# Mutating a minibinder against a Peronospora protein

The target is a hAT-like transposase RNase-H fold domain-containing protein from Peronospora.

Target sequence: MTATMDNFEQYHLDNKEWIKLEQVNRFLEPLEWATKIVCDDKYPTLSVVVPVYSYLWKSVDRIFREYDARHLEPVSRAMHKKLEKYVNKAFKQESNYFATILDPKFNIKWFRDSATWPRHFWTLGYTPEAIELRFGNEATKFQVQVENEDGDDPEFGGSPIADSQPLDPMDRLFSSATEREEVR

Starting binder sequence: EEEEIEELEEEIKQFRKDFPKGHPRLVAAIVREDDKAFEAILSLIFELVLAAAARTFDIRRRLERRRRR

Predicted structure:
């Protein structure tokens, strides 16, 4: 027998208890999904960082909004506060959301869809427009460094030796166009 | 309380197998109307998933760079 279902019936749950259980059940399913994404090697590493946090935010928000919001507000708020910390950390590491933009499954359209990218994060400054601007500015910065008025940009503006973490050898050796061509 | 947190950490590892049925402590918190326990348990599960994600992403990023060399 499954222990969880037996416990429910064993306790003779009333209607309000069933409602809470259903809300918990709905929340736990997104956690299972997130665990699969995090642990599965077939998904890219950096490009799913922000999407995973975004999905969990939406799941918490859904629990708060679908039902008796006052009973769940403390839970929702605590979880959202934790999520904000991780999202802010992720955006301090620009490679996280740059990877999401470069991933064809997500790209910038993913950030434009409030069903996938919560509007709360727009109020934190992570709007699609701001994300695109940061992405273009980083590319332009490296282009300007290397270009020096030649007009053509190398793969990016950083010198080959400027980044001690160029063990992203794809950045050093390959432009985004080259990587795109090989990824296909 | 601390014991419950540690047991929840292990229950998260079972998440993929018995989700959502594998959370008897959440059920007990609901039945007892213990809102503090309910909030703490859900918040702990949530934060453990976030921490695991951050660590896993870091590990996978290092492995991915080594493969490409």
């Amino acid at each position: 027998m499954t222990a969880t279902m037996d416990n429910f019936e064993q306790y003779h749950l009333d209607n309000k208890e069933w409602i809470k259980l259903e809300q918990v059940n709905r929340f736990l399913e997104p956690l299972e999904w997130a665990t699969k994404i995090v642990c599965d090697d077939k998904y890219p590493t950096l490009s799913v960082v922000v999407p995973v946090y975004s999905y969990l935010w939406k799941s918490v928000d859904r629990i708060f909004r679908e039902y008796d919001a006052r009973h769940l507000e403390p839970v929702s708020r605590a979880m959202h506060k934790k999520l904000e910390k991780y999202v802010n950390k992720a955006f301090k590491q620009e490679s996280n959301y740059f990877a999401t933009i470069l991933d064809p499954k997500f790209n910038i359209k993913w950030f434009r869809d409030s069903a996938t990218w919560p509007r709360h994060f727009w109020t934190l400054g992570y709007t699609p427009e701001a994300i695109e601007l940061r992405f273009g500015n980083e590319a332009t910065k490296f282009q300007v460094q290397v270009e020096n008025e030649d007009g053509d940009d190398p793969e990016f503006g950083g010198s080959p030796i400027a980044d001690s973490q160029p063990l992203d050898p794809m950045d050093r050796l390959f432009s985004s166009a080259t990587e795109r061509e090989e990824v296909r | 309380e601390e014991e419950e947190i540690e047991e929840l950490e292990e229950e998260i590892k079972q998440f993929r197998k018995d989700f959502p049925k594998g959370h008897p402590r959440l059920v007990a918190a609901i039945v007892r109307e213990d809102d503090k326990a309910f909030e703490a348990i859900l918040s702990l599960i949530f934060e453990l998933v976030l921490a695991a994600a951050a660590r896993t992403f870091d590990i996978r990023r290092r492995l991915e760079r080594r493969r490409r060399r």

Every structure and change in binding here is predicted, not measured.

## Trial 1: F46Y/R61I/R65F

These mutations lie on the binder's second helix, whose initial contacts are unknown because the starting design cannot be placed reliably. Predicted binding improves, and this variant becomes the working design. Y46 rests on target L31 and M79, I61 on target L46 and V49, and F65 on target L46. Hydrophobic residues probably suit that last patch better than arginines, though no mutation is tested alone.

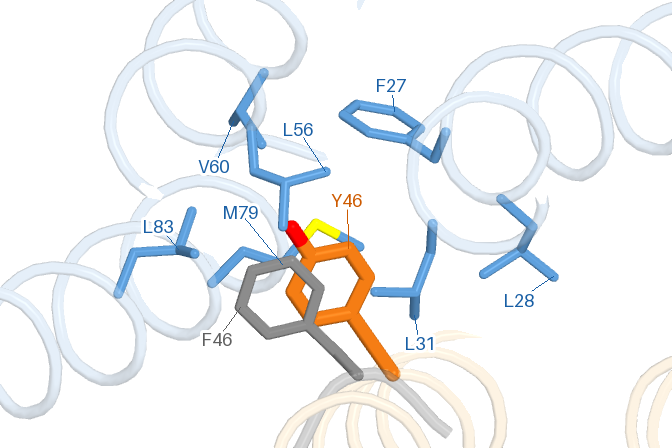
F46Y near target L31 and M79, with the old side chain gray, the new one orange and target residues blue. These views use one predicted model apiece and draw its polar contacts as dashes; the text counts only contacts that most of the models share.

## Trial 2: A53L

Binder A53, also on the second helix, has no stable target contact. Given A53L, the variant is expected to surpass the working design in binding, and it is kept. L53 reaches target A34, T35 and V38, probably filling space that alanine leaves empty.

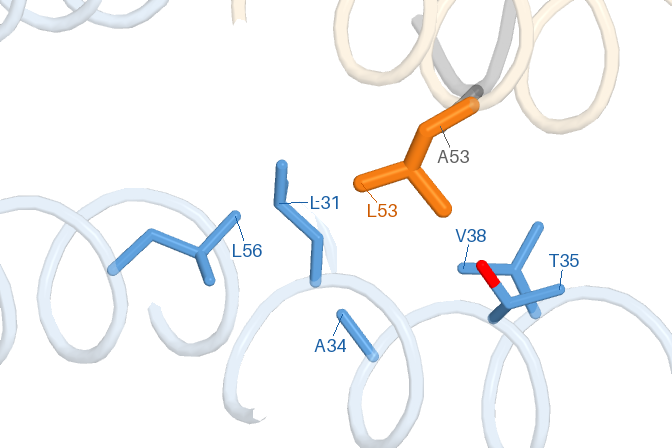
A53L near target A34, T35 and V38.

## Trial 3: I12F/L50F/R60S

First-helix I12 touches target T35, L50 touches target L83 and Y86, and R60 hydrogen-bonds to the target's V38 backbone. The variant should bind far less tightly than the working design, and is dropped. F12 adds target C39 and F50 adds target Y53 and L56, while S60 loses the hydrogen bond. More contact need not mean better fit: the rings may crowd the interface.

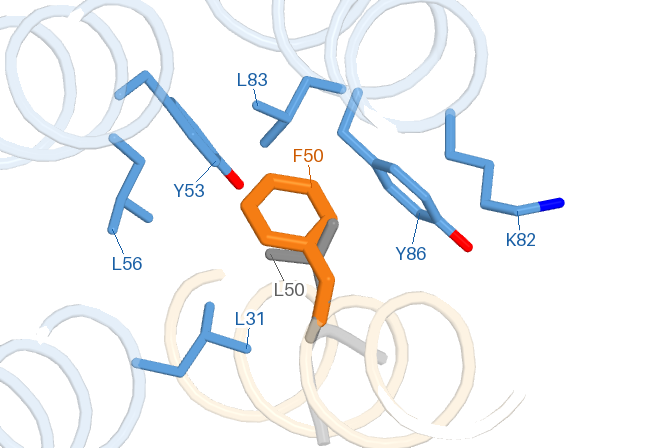
L50F near target Y53, L56, L83 and Y86.

## Trial 4: L42A/S43I/F57I

On the second helix, L42 meets target V24, F27 and V75, S43 grazes target V75 and M79, and F57 covers a patch around target V49. Against the working design, this variant wins on predicted affinity and replaces it. A42 and I57 touch less than their predecessors, while I43 settles against target V75 and A78. That nonpolar surface plausibly prefers isoleucine to serine, but the three effects cannot be separated.

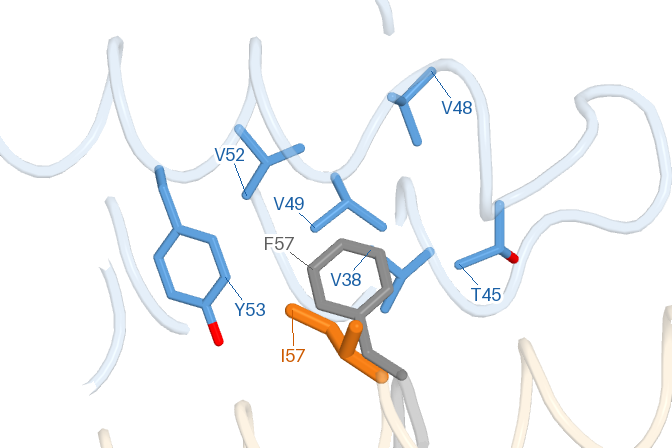
F57I near target V38, V49 and Y53.

## Trial 5: H23Y

Binder H23, on the first helix, has no regular partner. The model suggests that H23Y leaves affinity lower than before, so histidine stays. Y23 finds no partner either, and binder K13 and L53 lose touch with target E32 and L31, respectively. Nothing local explains the decline.

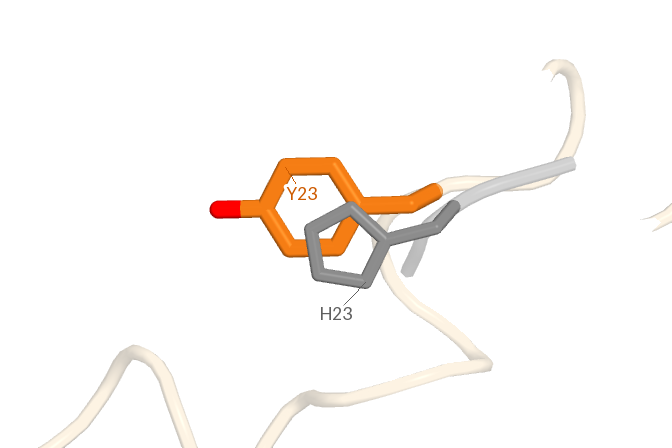
H23Y, with no target residue close enough to draw.

## Trial 6: H23Y/V49N/A54E

Binder H23 is unengaged, V49 lies against target L28 and L31, and A54 against target Y86. Computed binding with these mutations worsens, and they are discarded. Y23 reaches target T4, F8 and L28, and E54 forms a salt bridge with target K89, but N49 loses target L31. A polar amide among leucines may cost more than the additions repay.

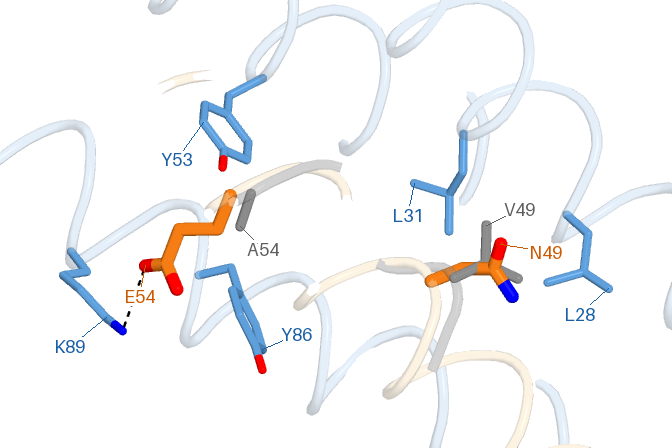
A54E and V49N near target L28, L31, Y86 and K89.

## Trial 7: P20D/H23Y/P24L

In the first helix, P20 touches target W18 and L21, P24 touches target M5, and H23 remains free. Given these mutations, the variant is expected to roughly equal the working design in binding, and is not adopted. D20 disengages, while Y23 meets target L21 and L24 meets target F8 and Y11. Gains and losses may cancel.

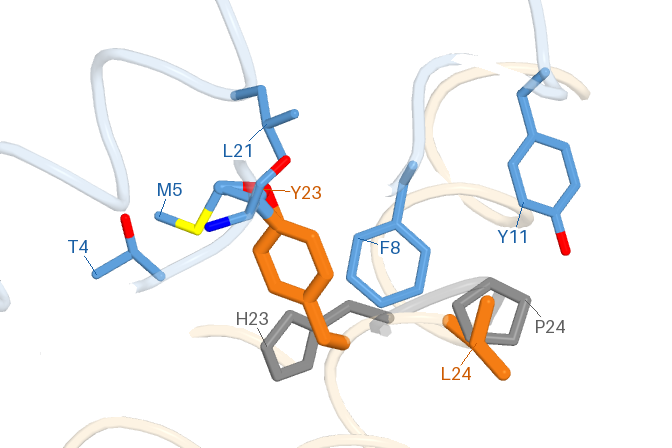
P24L and H23Y near target F8, Y11 and L21.

## Trial 8: P20S/Y46F/E47H

Binder P20 contacts target W18 and L21, Y46 contacts target F27, L31 and M79, and E47 forms a salt bridge with target K82. The variant should bind much less tightly, so the working design stands. S20 only skims the target, F46 keeps its partners and adds target V60, and H47 trades the salt bridge for a hydrogen bond to target Y86. Losing the charge pair is a plausible, unproven cause.

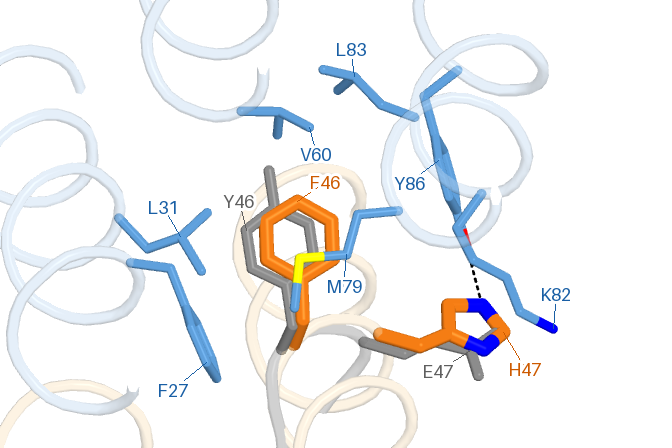
Y46F and E47H near target L31, M79, K82 and Y86.

## Trial 9: D58N

Binder D58, on the second helix, only brushes target K89. Against the working design, the D58N variant roughly ties on predicted affinity and is set aside. N58 has no persistent contact, suggesting that this charge contributes little.

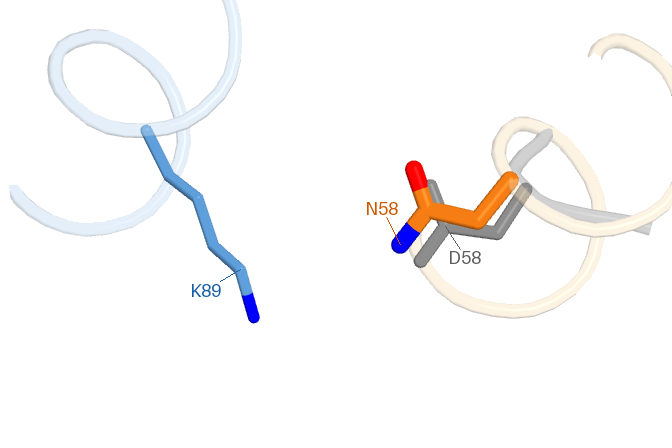
D58N near target K89.

## Trial 10: P20D/A52I/R60Q

Binder P20 sits against target W18 and L21, A52 is unengaged, and R60 pairs with target D41 and hydrogen-bonds to target V38 and T45. The model suggests that these mutations leave affinity higher than before, and they carry forward. D20 disengages, I52 reaches target M1, and Q60 touches target V38 and T45 without arginine's polar bonds. Elsewhere, binder H23 meets target F8 and binder R55 hydrogen-bonds to target Y86, so small adjustments across the interface may outweigh the losses.

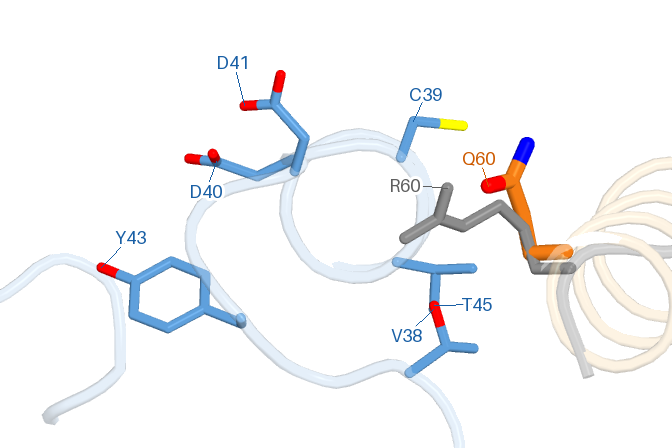
R60Q near target V38, D41 and T45.

## Trial 11: I30K/I45K/R55M

Binder I30 nestles against target E17, K20 and L21, I45 touches target L28, and R55 hydrogen-bonds to target Y86. Modelled binding worsens sharply, and the variant is rejected. The binder shifts: K30 retains only target K20, K45 stays against target L28, and M55 loses contact. Placing lysines beside a like charge and a leucine probably hurts, as may the missing hydrogen bond.

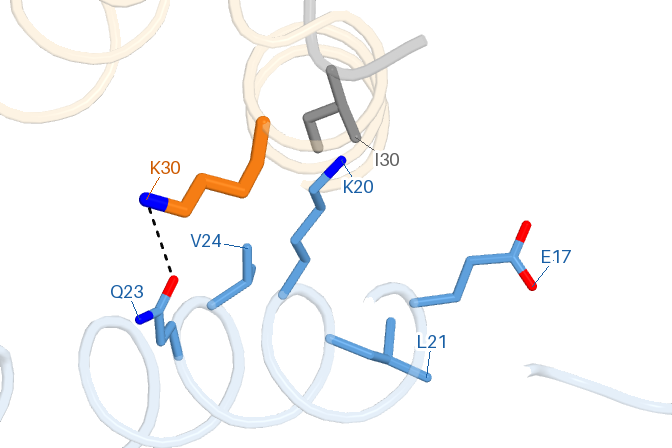
I30K near target E17, K20 and L21.

## Trial 12: H23Y

Binder H23 now rests on target F8. Given H23Y, the variant is expected to bind about as well as the working design, which stays. Y23 moves to target L21 and hydrogen-bonds to target N25, apparently an even exchange. Compare trial 5: a mutation's effect can depend on the surrounding sequence.

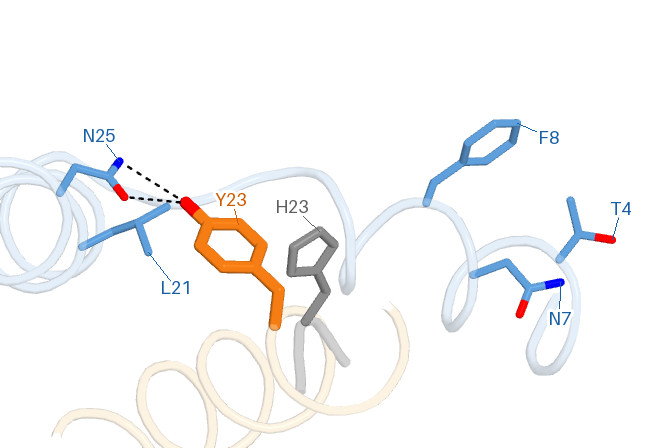
H23Y near target F8, L21 and N25.

## Trial 13: F38Y/V49A/I61L

Along the second helix, F38 touches target K20 and V24, V49 touches target L28 and L31, and I61 touches target L46 and V49. The variant should bind about as tightly as the working design, and is not kept. Y38 adds hydrogen bonds to the target's Q23 and K20 backbone, A49 nearly loses contact, and L61 keeps its partners and adds target T45. The new bonds may offset the lost packing.

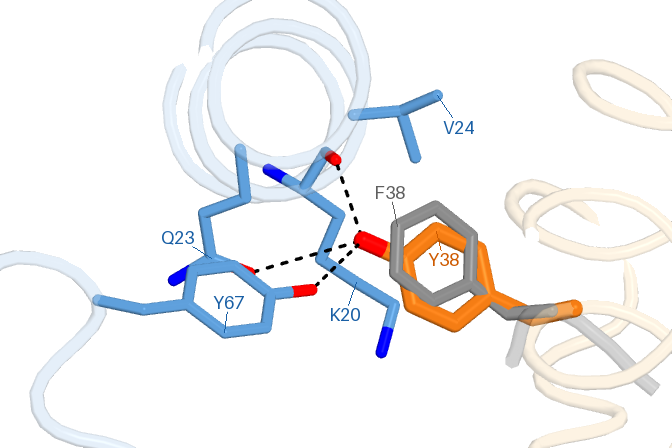
F38Y near target K20, Q23 and V24.

## Trial 14: F38Y/Y46F/E47D

Binder F38 meets target K20 and V24, Y46 meets target L28, L31 and M79, and E47 pairs with target K82. This variant about ties on computed affinity, leaving the working design unchanged. Y38 repeats its hydrogen bonds, F46 contacts target L31, V60 and M79, and D47 preserves the salt bridge. Read alongside trial 8, this suggests that the acid at 47 matters more than the hydroxyl at 46.

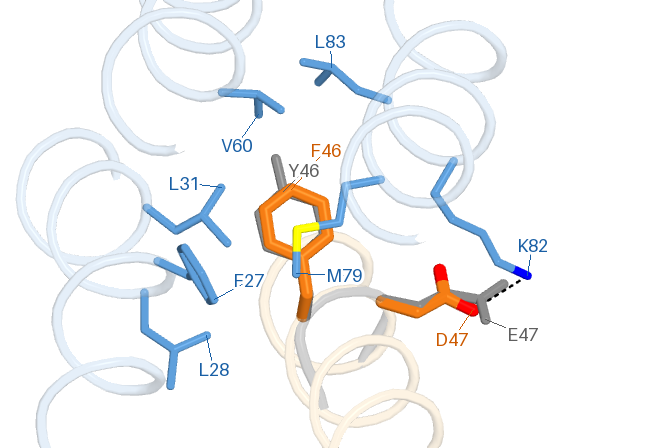
Y46F and E47D near target L31, M79 and K82.

## Trial 15: Y46R/E47R/I61L

Binder Y46 covers target L28, L31 and M79, E47 pairs with target K82, and I61 touches target L46 and V49. The model suggests that these mutations leave affinity far lower than before, and they are dropped. The variant cannot be placed reliably, so its contacts are unknown. R46 would presumably bury a charge, and R47 repel target K82.

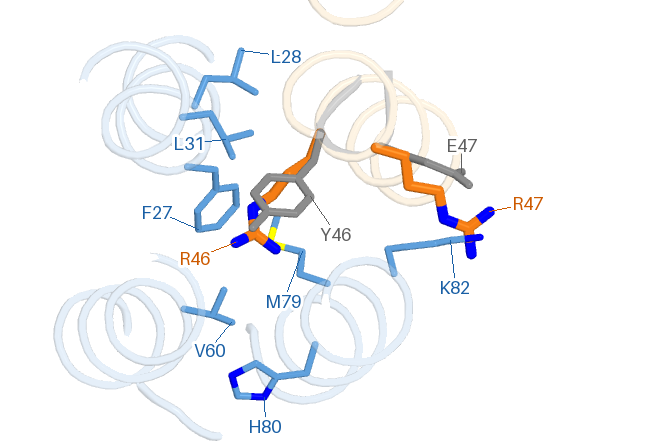
Y46R and E47R, laid onto the working design's pose, near target L31, M79 and K82.

## Trial 16: I30E/E33W/I43Y

Binder I30 contacts target E17, K20 and L21, loop residue E33 forms a salt bridge with target K16, and I43 contacts target V75 and A78. Predicted binding worsens greatly, so the working design remains. No dependable pose emerges to explain why. E30 may repel target E17, W33 cannot form the salt bridge, and Y43 may be too bulky.

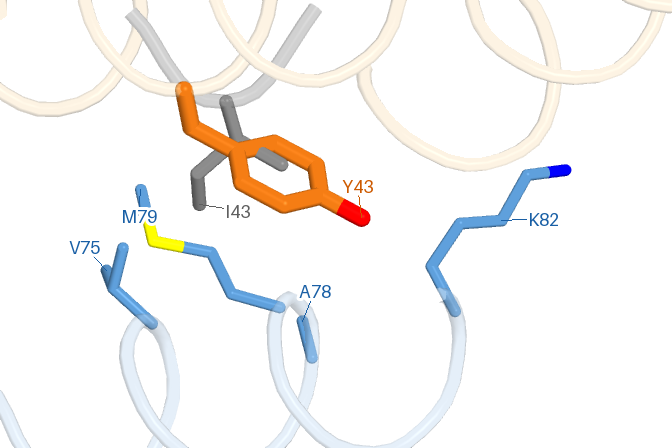
I43Y near target V75, A78, M79 and K82.

## Trial 17: V31K/E39Y/I45L

Binder V31 grazes target L13 and E17, E39 touches target V75, and I45 touches target L28. Given these mutations, the variant is expected to surpass the working design in binding, and is adopted. K31 forms a salt bridge with target E17, while Y39 hydrogen-bonds to target K20 and Q23 and lies against target F27, L72 and V75. L45 makes only glancing contact, so the other two are the likelier contributors, though neither is isolated.

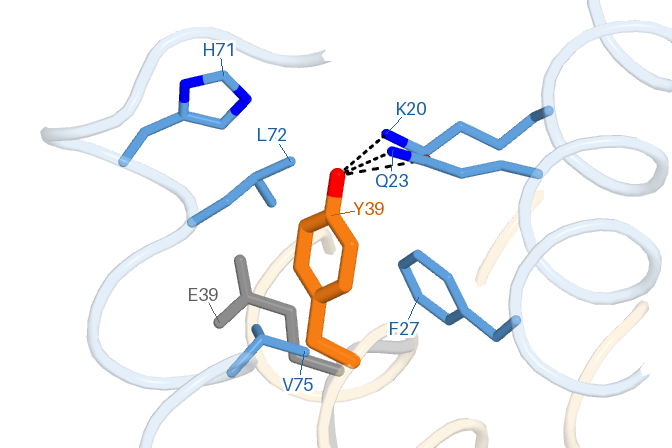
E39Y near target K20, Q23, F27, L72 and V75.

## What this target wants

The best design overall comes from trial 17 and also carries the mutations of trials 1, 2, 4 and 10. It has a confident pose and is predicted to bind far better than the start.

Final sequence: EEEEIEELEEEIKQFRKDFDKGHPRLVAAIKREDDKAFYAIAILLYELVLAILARTIDIQIRLEFRRRR

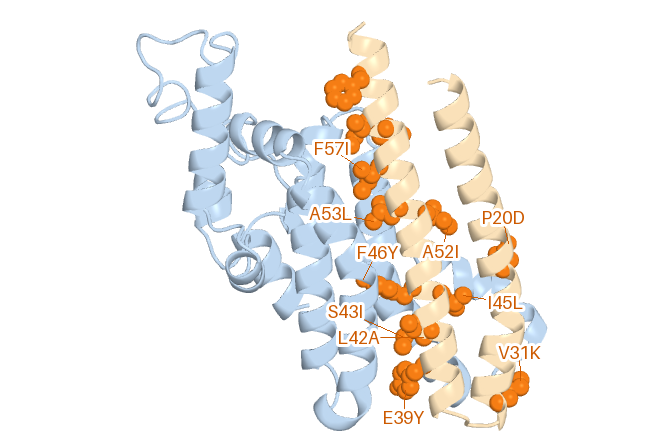
The final complex, with the target pale blue, the binder pale orange and side chains that differ from the start as orange spheres.

The predictions favor a hydrophobic stripe along the binder's second helix: an aromatic ring at 46 against target L31 and M79, with aliphatic residues at 43, 49, 50, 53, 57 and 61. Leucine at 53 is the only gain shown by a single mutation. On the first helix, binder V27 and I30 extend the packing to target F8, Y11 and L21.

Around that stripe, they favor matched polar groups: an acid at 47 for target K82, lysine at 31 for target E17, and tyrosine at 39 for target K20 and Q23. Judging from combined mutations, they disfavor charges at binder 30, 45 and 46, a polar residue at 49, large rings at 43 and 50, and loss of the acid at 47.